Q: The target is a HEPN domain-containing protein.

Target sequence: MPDNKSKLGWCLKNEKRMKKISPNNALSKEHIEKAKHNLMAADYNAKGNFEDWAVSQSYYAMYHALLAILFKKGFESKNHECTISTVEFLVEIKQINLSKEDLSFIRTTEQMTSKDAKSLREEFQYGTKTKVNKILLTQLLQKSREIVEKIELMLSDM

Starting minibinder sequence: MSKDEKEVKRYAKKASSLPPEFKELLKYAGEVFKNSSSSREKNQAKLALILAKMAVKKLEEERAKQ

All structures and binding effects here are model predictions, so experiments might show something different.

What does the binder mutation E24W do in the first trial?

A: E24W is predicted to bind far worse. In the parent sequence, the best design so far, E24 on binder helix 2 rests against target I135. With tryptophan there, the binder cannot be placed reliably on the target. The bulky ring may fit poorly, but there are no trustworthy new contacts to confirm that. E24 stays.

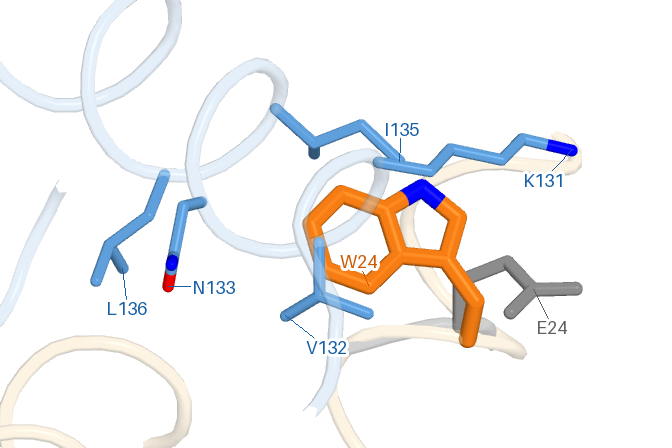
E24W is overlaid on the earlier pose near target K131, V132 and I135, with the old side chain gray, the new one orange and target residues blue. These views use one predicted model apiece and draw its polar contacts as dashes; only those that persist from model to model count as bonds in the text.

Q: What about E41D together with L51K?

A: Predicted binding is much worse, and the pair is dropped. Both sit on binder helix 3, where E41 has no steady partner and L51 lies against target F105, Q139 and K143. The variant has no dependable pose. A positive charge between an aromatic ring and a target lysine could be costly, though its effect cannot be separated from that of E41D.

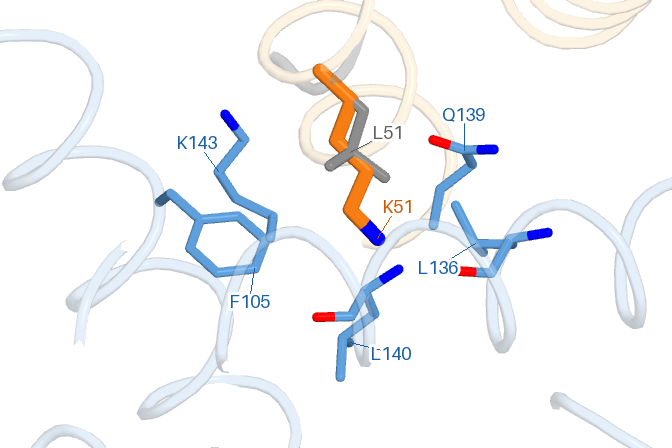
L51K is overlaid on the earlier pose beside target F105, Q139 and K143.

Q: How does S16G fare?

A: It is expected to bind about as well as the parent sequence. Neither serine nor glycine at this binder loop position makes steady contact with the target. Elsewhere, binder R40 gains a salt bridge to target E123, without evident benefit. S16 is retained.

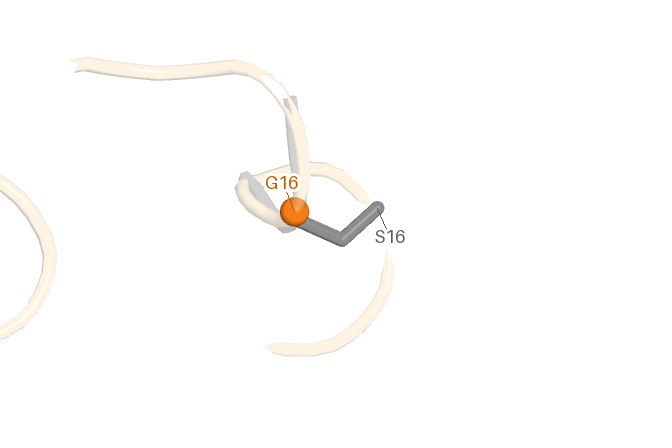
S16G is shown with no target residue near enough to draw.

Q: What happens with F22Y?

A: Predicted binding is essentially unchanged. F22 on binder helix 2 leans against target Q139, while tyrosine hydrogen-bonds to that same residue. Such a bond may gain little because both partners could otherwise bond to water. The parent sequence keeps F22.

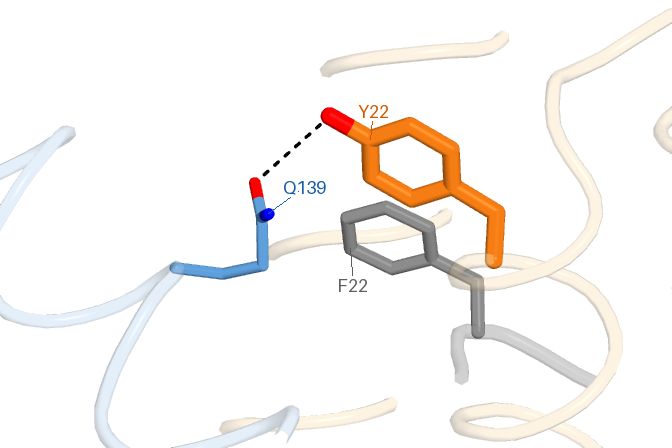
F22Y is shown beside target Q139.

Q: And I50L?

A: This also leaves modelled binding about the same. I50 on binder helix 3 touches target S104, F105 and T108. Leucine trades T108 for target E101, and a salt bridge appears between binder R40 and target E123. These equally sized hydrophobic side chains seem interchangeable here, and I50 stays.

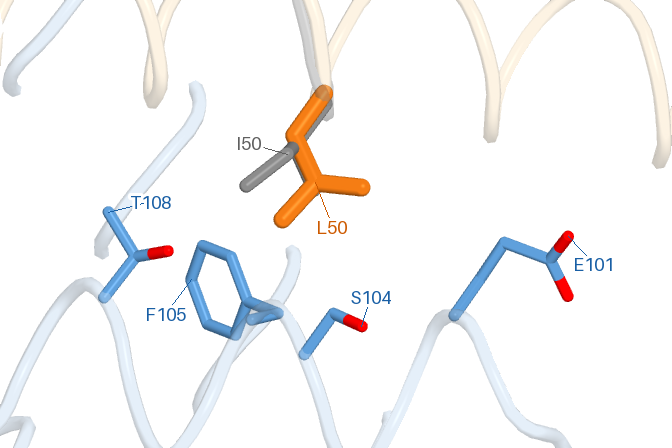
I50L is shown with target E101, S104, F105 and T108.

Q: What does L47F do?

A: It is predicted to bind far worse and is discarded. L47 on binder helix 3 nestles among target F105, T108, M112, L136 and L140, a largely hydrophobic pocket. Phenylalanine keeps these partners except L136, and binder L51 loses target K143. The larger, rigid ring probably fits the pocket less well and disturbs the neighboring packing.

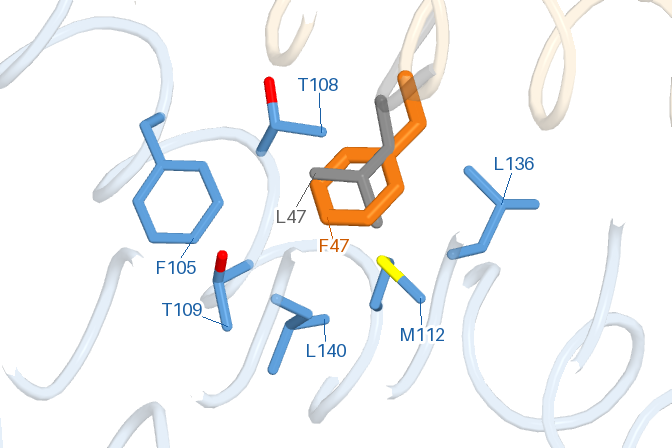
L47F is shown among target F105, T108, M112, L136 and L140.

Q: How does the trial of Q44M with L51I turn out?

A: The pair is predicted to bind better, and both mutations enter the parent sequence. On binder helix 3, Q44 touches target E123 and L136 and hydrogen-bonds to N133, whereas methionine settles against target M112. I51 keeps leucine's contacts with target F105 and Q139 but loses K143. Binder R40 also gains a salt bridge to target E123. Hydrophobic contact near M112 may outweigh the lost hydrogen bond, but neither mutation can be credited alone.

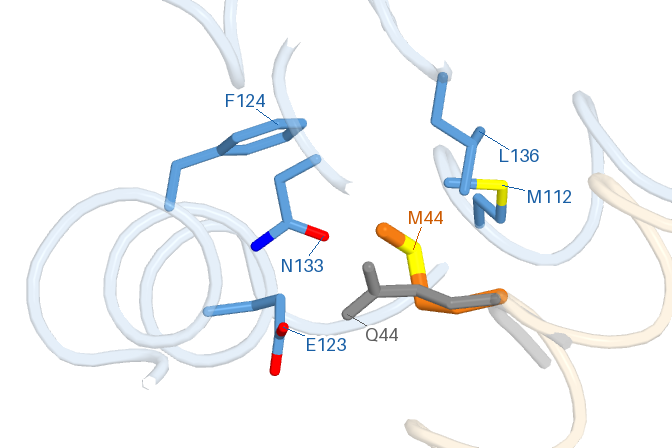
Q44M is shown with target M112, E123, F124, N133 and L136.

Q: What comes of A48W with I51S?

A: Modelled binding becomes far worse, so neither is kept. On binder helix 3, A48 only grazes target L136, while tryptophan presses against target K129 and L136 and hydrogen-bonds to N133. Serine at binder position 51 keeps target Q139 but exchanges F105 for L136, and binder N43 picks up target M112.

Helix 2 contacts change too. Binder L25 leaves target I135 and L136 for V132, binder Y28 loses V132, and binder F22 gains I135. The tryptophan may wedge this helix out of place, the small polar serine may leave target F105 poorly covered, or both.

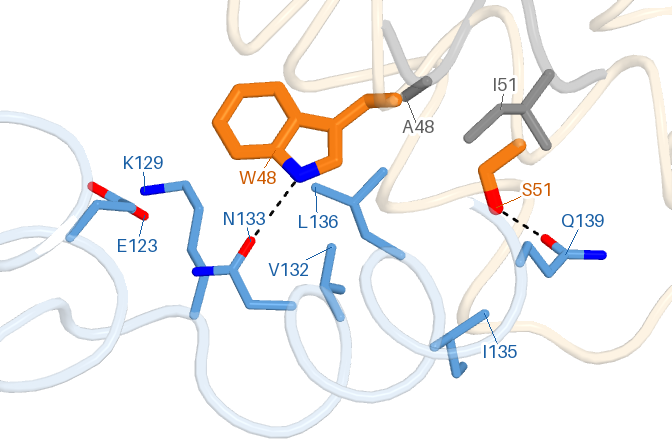
I51S and A48W are shown with target K129, N133, L136 and Q139.

Q: What is the effect of L47Y?

A: It is expected to bind worse, and L47 stays. The binder's leucine contacts target F105, M112, L136 and L140. Tyrosine loses L136 and adds target T108 and T109, with a hydrogen bond to T109. As with phenylalanine, a flat ring seems less suited to this pocket than a branched aliphatic chain, even with a polar partner for the hydroxyl.

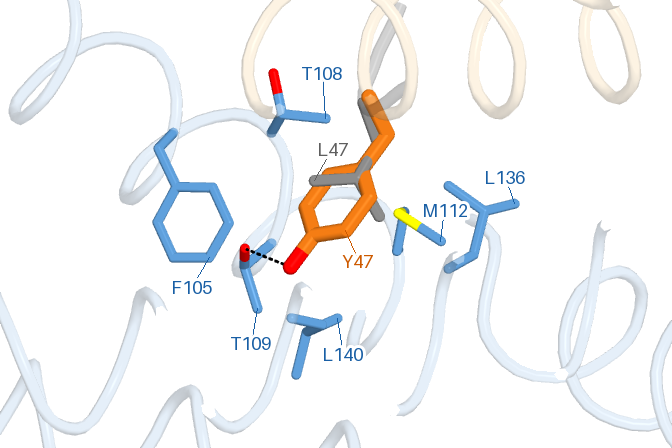
L47Y is shown among target F105, T109, M112, L136 and L140.

Q: How about N43L?

A: Predicted binding is better, and L43 joins the parent sequence. Asparagine at this helix 3 position only brushes target T108, Q111 and K115, while leucine sits against target Q111 and M112. This plausibly extends the hydrophobic contact one helical turn from binder L47. Binder M44 also gains target E123, and the improvement comes despite binder E41 now lying near the like charge of E123.

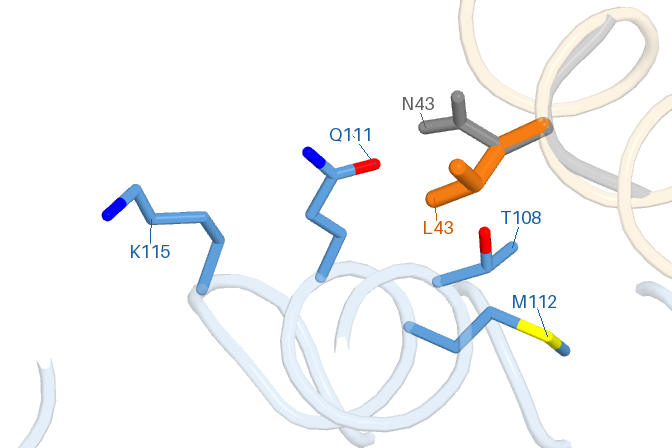
N43L is shown with target T108, Q111, M112 and K115.

Q: What does R40M change?

A: The variant is predicted to bind better and becomes the parent sequence. R40 on binder helix 3 lies along target S119, L120 and E123, hydrogen-bonding to S119. Methionine gives up that bond but keeps those neighbors and adds target M112 and K115, while binder I50 loses target T108. A flexible, uncharged side chain probably suits the nonpolar surface of M112 and L120 better than arginine does.

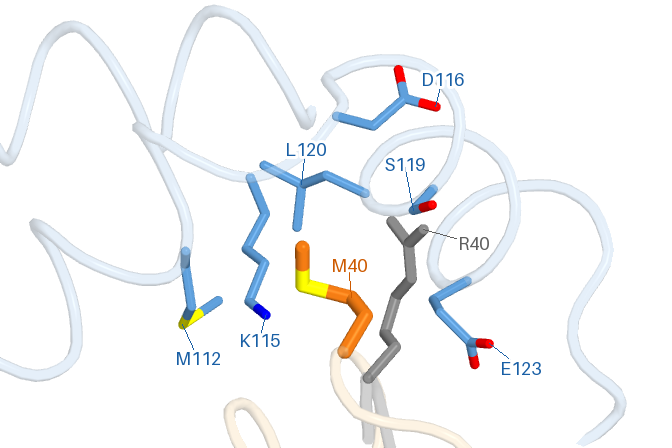
R40M is shown with target M112, K115, S119, L120 and E123.

Q: What happens when F22K is combined with L25V?

A: Together they are computed to bind worse and are set aside. On binder helix 2, F22 rests on target Q139, which lysine scarcely reaches. L25 spans target I135 and L136, but the shorter valine holds only I135. Binder E24 moves from target I135 to V132, while binder E41 and M44 gain contact with target E123 and N133, respectively. Thinner hydrophobic cover from helix 2 is a likely cause, with each mutation's share unknown.

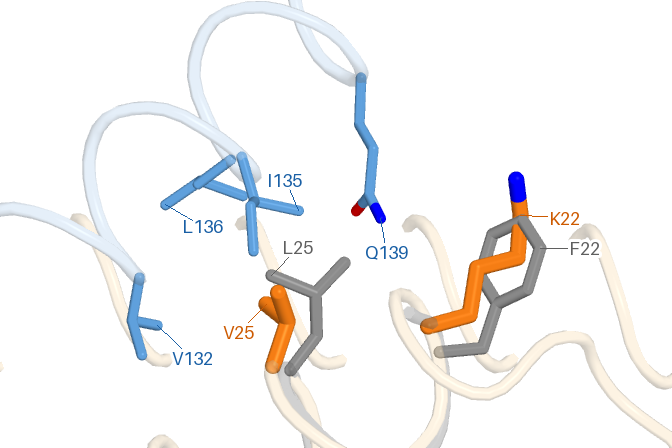
L25V and F22K are shown with target V132, I135, L136 and Q139.

Q: And F22L?

A: There is no appreciable change in predicted binding. Leucine meets target Q139 as phenylalanine does, and binder L25 now reaches Q139 too. An aromatic ring appears unnecessary at this position, although F22 remains in the parent sequence.

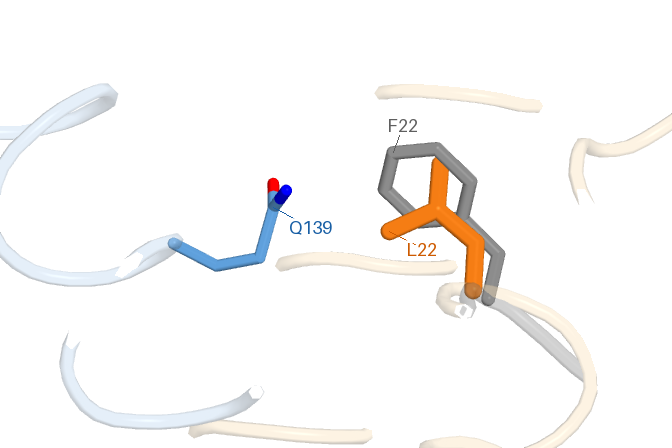
F22L is shown next to target Q139.

Q: How do L47Y and M54Y behave together?

A: They are predicted to bind much worse, and neither carries forward. Y47 keeps leucine's pocket partners and adds a hydrogen bond to target T109. Farther along binder helix 3, M54 touches target E101, F105 and K143. Y54 retains these and adds target D102, hydrogen-bonding to it and to the backbone of E101 and D102.

Binder M44 gains target N133, but binder E24, M40 and K46 lose target I135, M112 and T108, respectively. The larger rings may gain local bonds at the expense of the overall fit. L47Y was already unfavorable in an earlier parent sequence, so the part played by M54Y is uncertain.

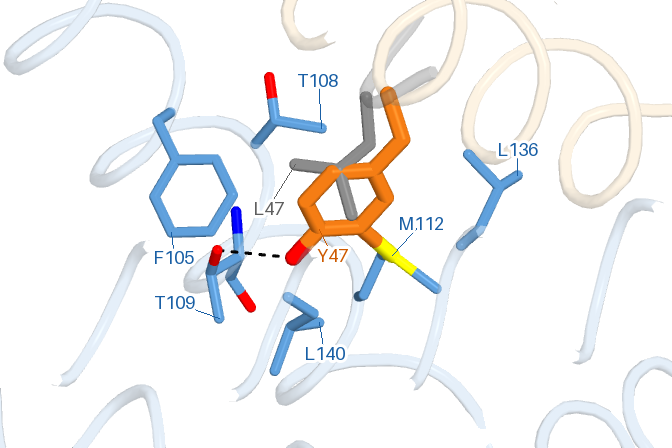
L47Y is shown with target F105, T108, T109, M112, L136 and L140.

Q: What about M44Y with I50G?

A: Modelled binding is worse, so the parent sequence stands. Binder M44 contacts target E123, F124 and L136, and tyrosine exchanges L136 for target M112 and L120. Binder I50 covers target E101, S104 and F105, whereas glycine has no lasting contact.

Elsewhere, binder M54 gains target I147 and binder K57 gains target S99, but binder M40 loses target M112 and S119, and binder K46 loses target T108. Glycine may cost both packing and helix stability, and tyrosine may crowd M40. This trial cannot distinguish those explanations.

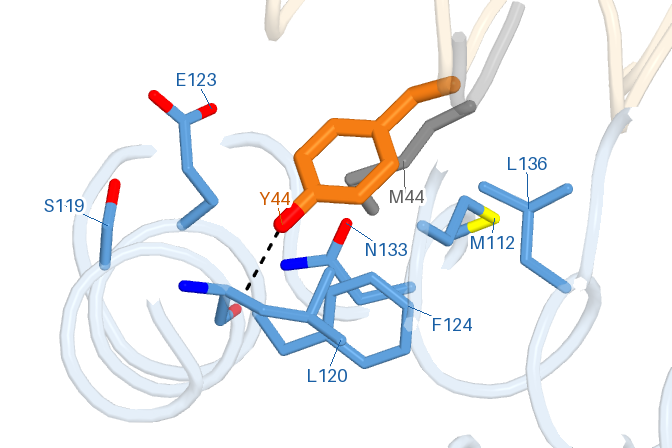
M44Y is shown with target M112, L120, E123, F124 and L136.

Q: What does Y28A do?

A: Predicted binding holds roughly level. Y28 on binder helix 2 lies against target K129 and V132, and alanine keeps only V132. Binder E24 gains a salt bridge to target K131, and binder M44 reaches target M112. Either the ring contributes little or these contacts make up for it. Y28 is kept.

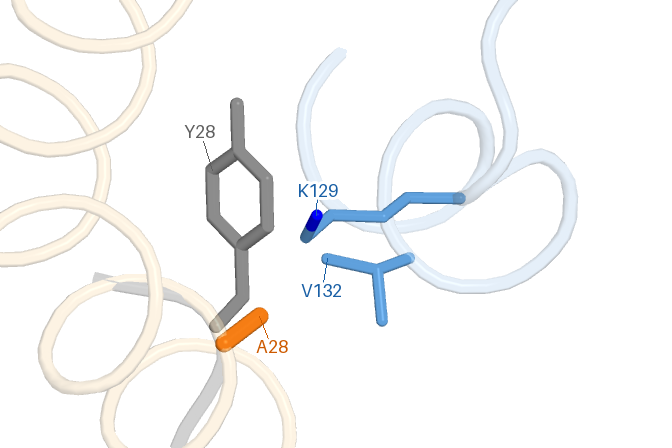
Y28A is shown beside target K129 and V132.

Q: How does S39P with L43Y fare?

A: The pair is expected to bind about the same and is not adopted. S39, near the start of binder helix 3, just skims target K115, and proline makes no steady contact. Y43 meets target Q111, M112 and K115 as leucine does, while binder M40 loses target E123. Position 43 seems to have room for a ring, and proline is often tolerated in the first turn of a helix.

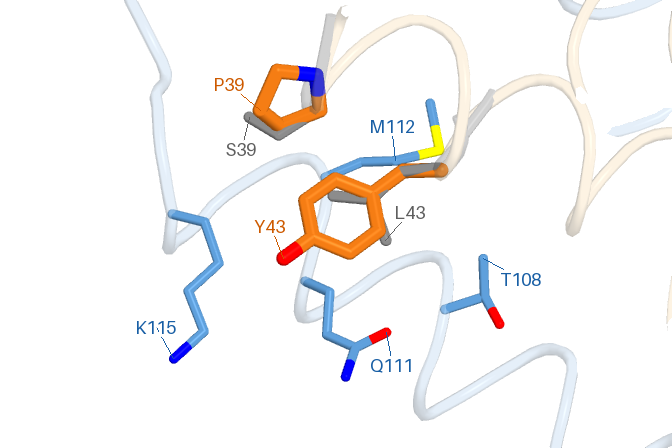
L43Y and S39P are shown with target T108, Q111, M112 and K115.

Q: And M40Q with L43P?

A: This combination is predicted to bind far worse and is dropped. Glutamine keeps target K115, S119 and L120 but loses methionine's contacts with M112 and E123. Proline retains target Q111 while losing M112 and K115. Binder M44 gains target M112, and binder K46 loses target T108. Poorer hydrophobic cover may contribute, as may a proline deeper in helix 3, where it would interrupt backbone hydrogen bonding.

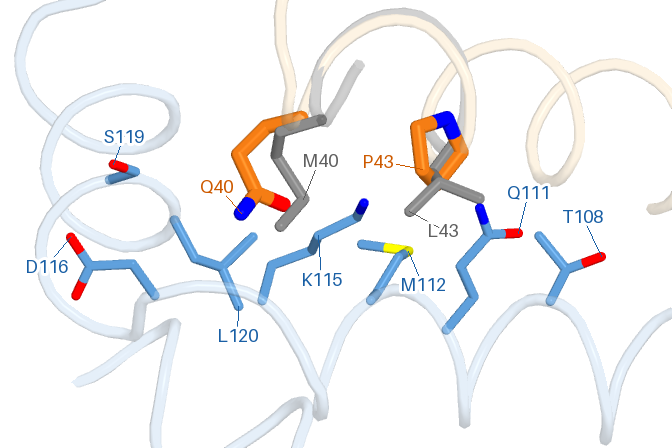
M40Q and L43P are shown with target Q111, M112, K115, S119 and L120.

Q: What does F22Y do in the current parent sequence?

A: Once again, predicted binding is about the same, and F22 stays. This time tyrosine simply rests against target Q139, as phenylalanine does, without the earlier hydrogen bond. The hydroxyl appears to add little in either setting.

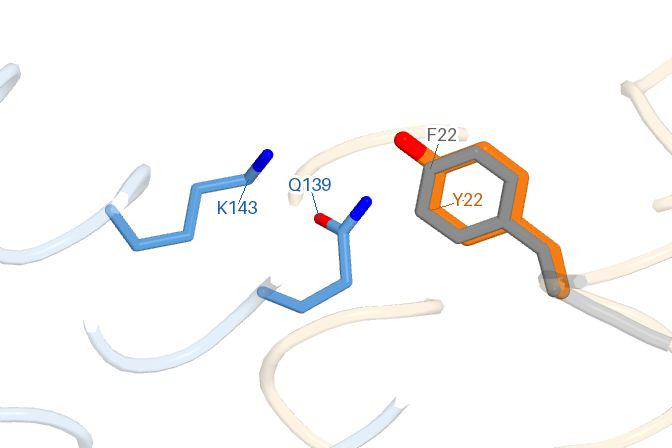
F22Y is shown with target Q139 and K143.

Q: Which design is best overall?

A: It is the one carrying R40M, N43L, Q44M and L51I. It is predicted to bind far better than the starting design, and its interface is modelled with confidence.

Final sequence: MSKDEKEVKRYAKKASSLPPEFKELLKYAGEVFKNSSSSMEKLMAKLALIIAKMAVKKLEEERAKQ

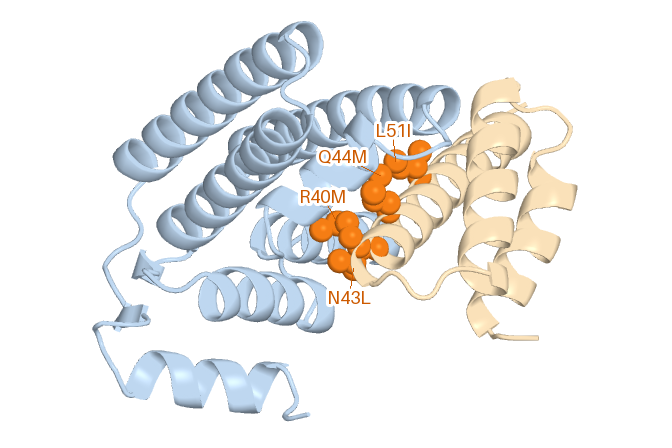
The whole final complex is shown with the target pale blue, the binder pale orange and the side chains that differ from the start as orange spheres.

Q: What does this target want from a binder?

A: The predictions favor a hydrophobic stripe along binder helix 3, centered on leucine at 47 in the pocket formed by target F105, T108, M112, L136 and L140. Methionine at 40 and leucine at 43 each help, apparently by extending that stripe around target M112. Methionine at 44 and isoleucine at 51 are favored as a pair, and position 50 accepts isoleucine or leucine. Binder M54 continues the stripe over target F105, next to a salt bridge from binder K57 to target E101, though neither is tested alone.

On binder helix 2, the predictions favor keeping E24 and L25 against the target's I135 and L136 patch. Position 22 accepts phenylalanine, tyrosine or leucine, and position 28 can do without its ring.

They argue against phenylalanine or tyrosine at 47 and tryptophan at 24. With less certainty, since the mutations come in pairs, they also disfavor lysine or serine at 51, lysine at 22 with valine at 25, glutamine at 40 with proline at 43, glycine at 50, and large aromatics at 44, 48 or 54. Overall, they favor nonpolar side chains of fitting size on an intact helix over extra bulk or added hydrogen bonds.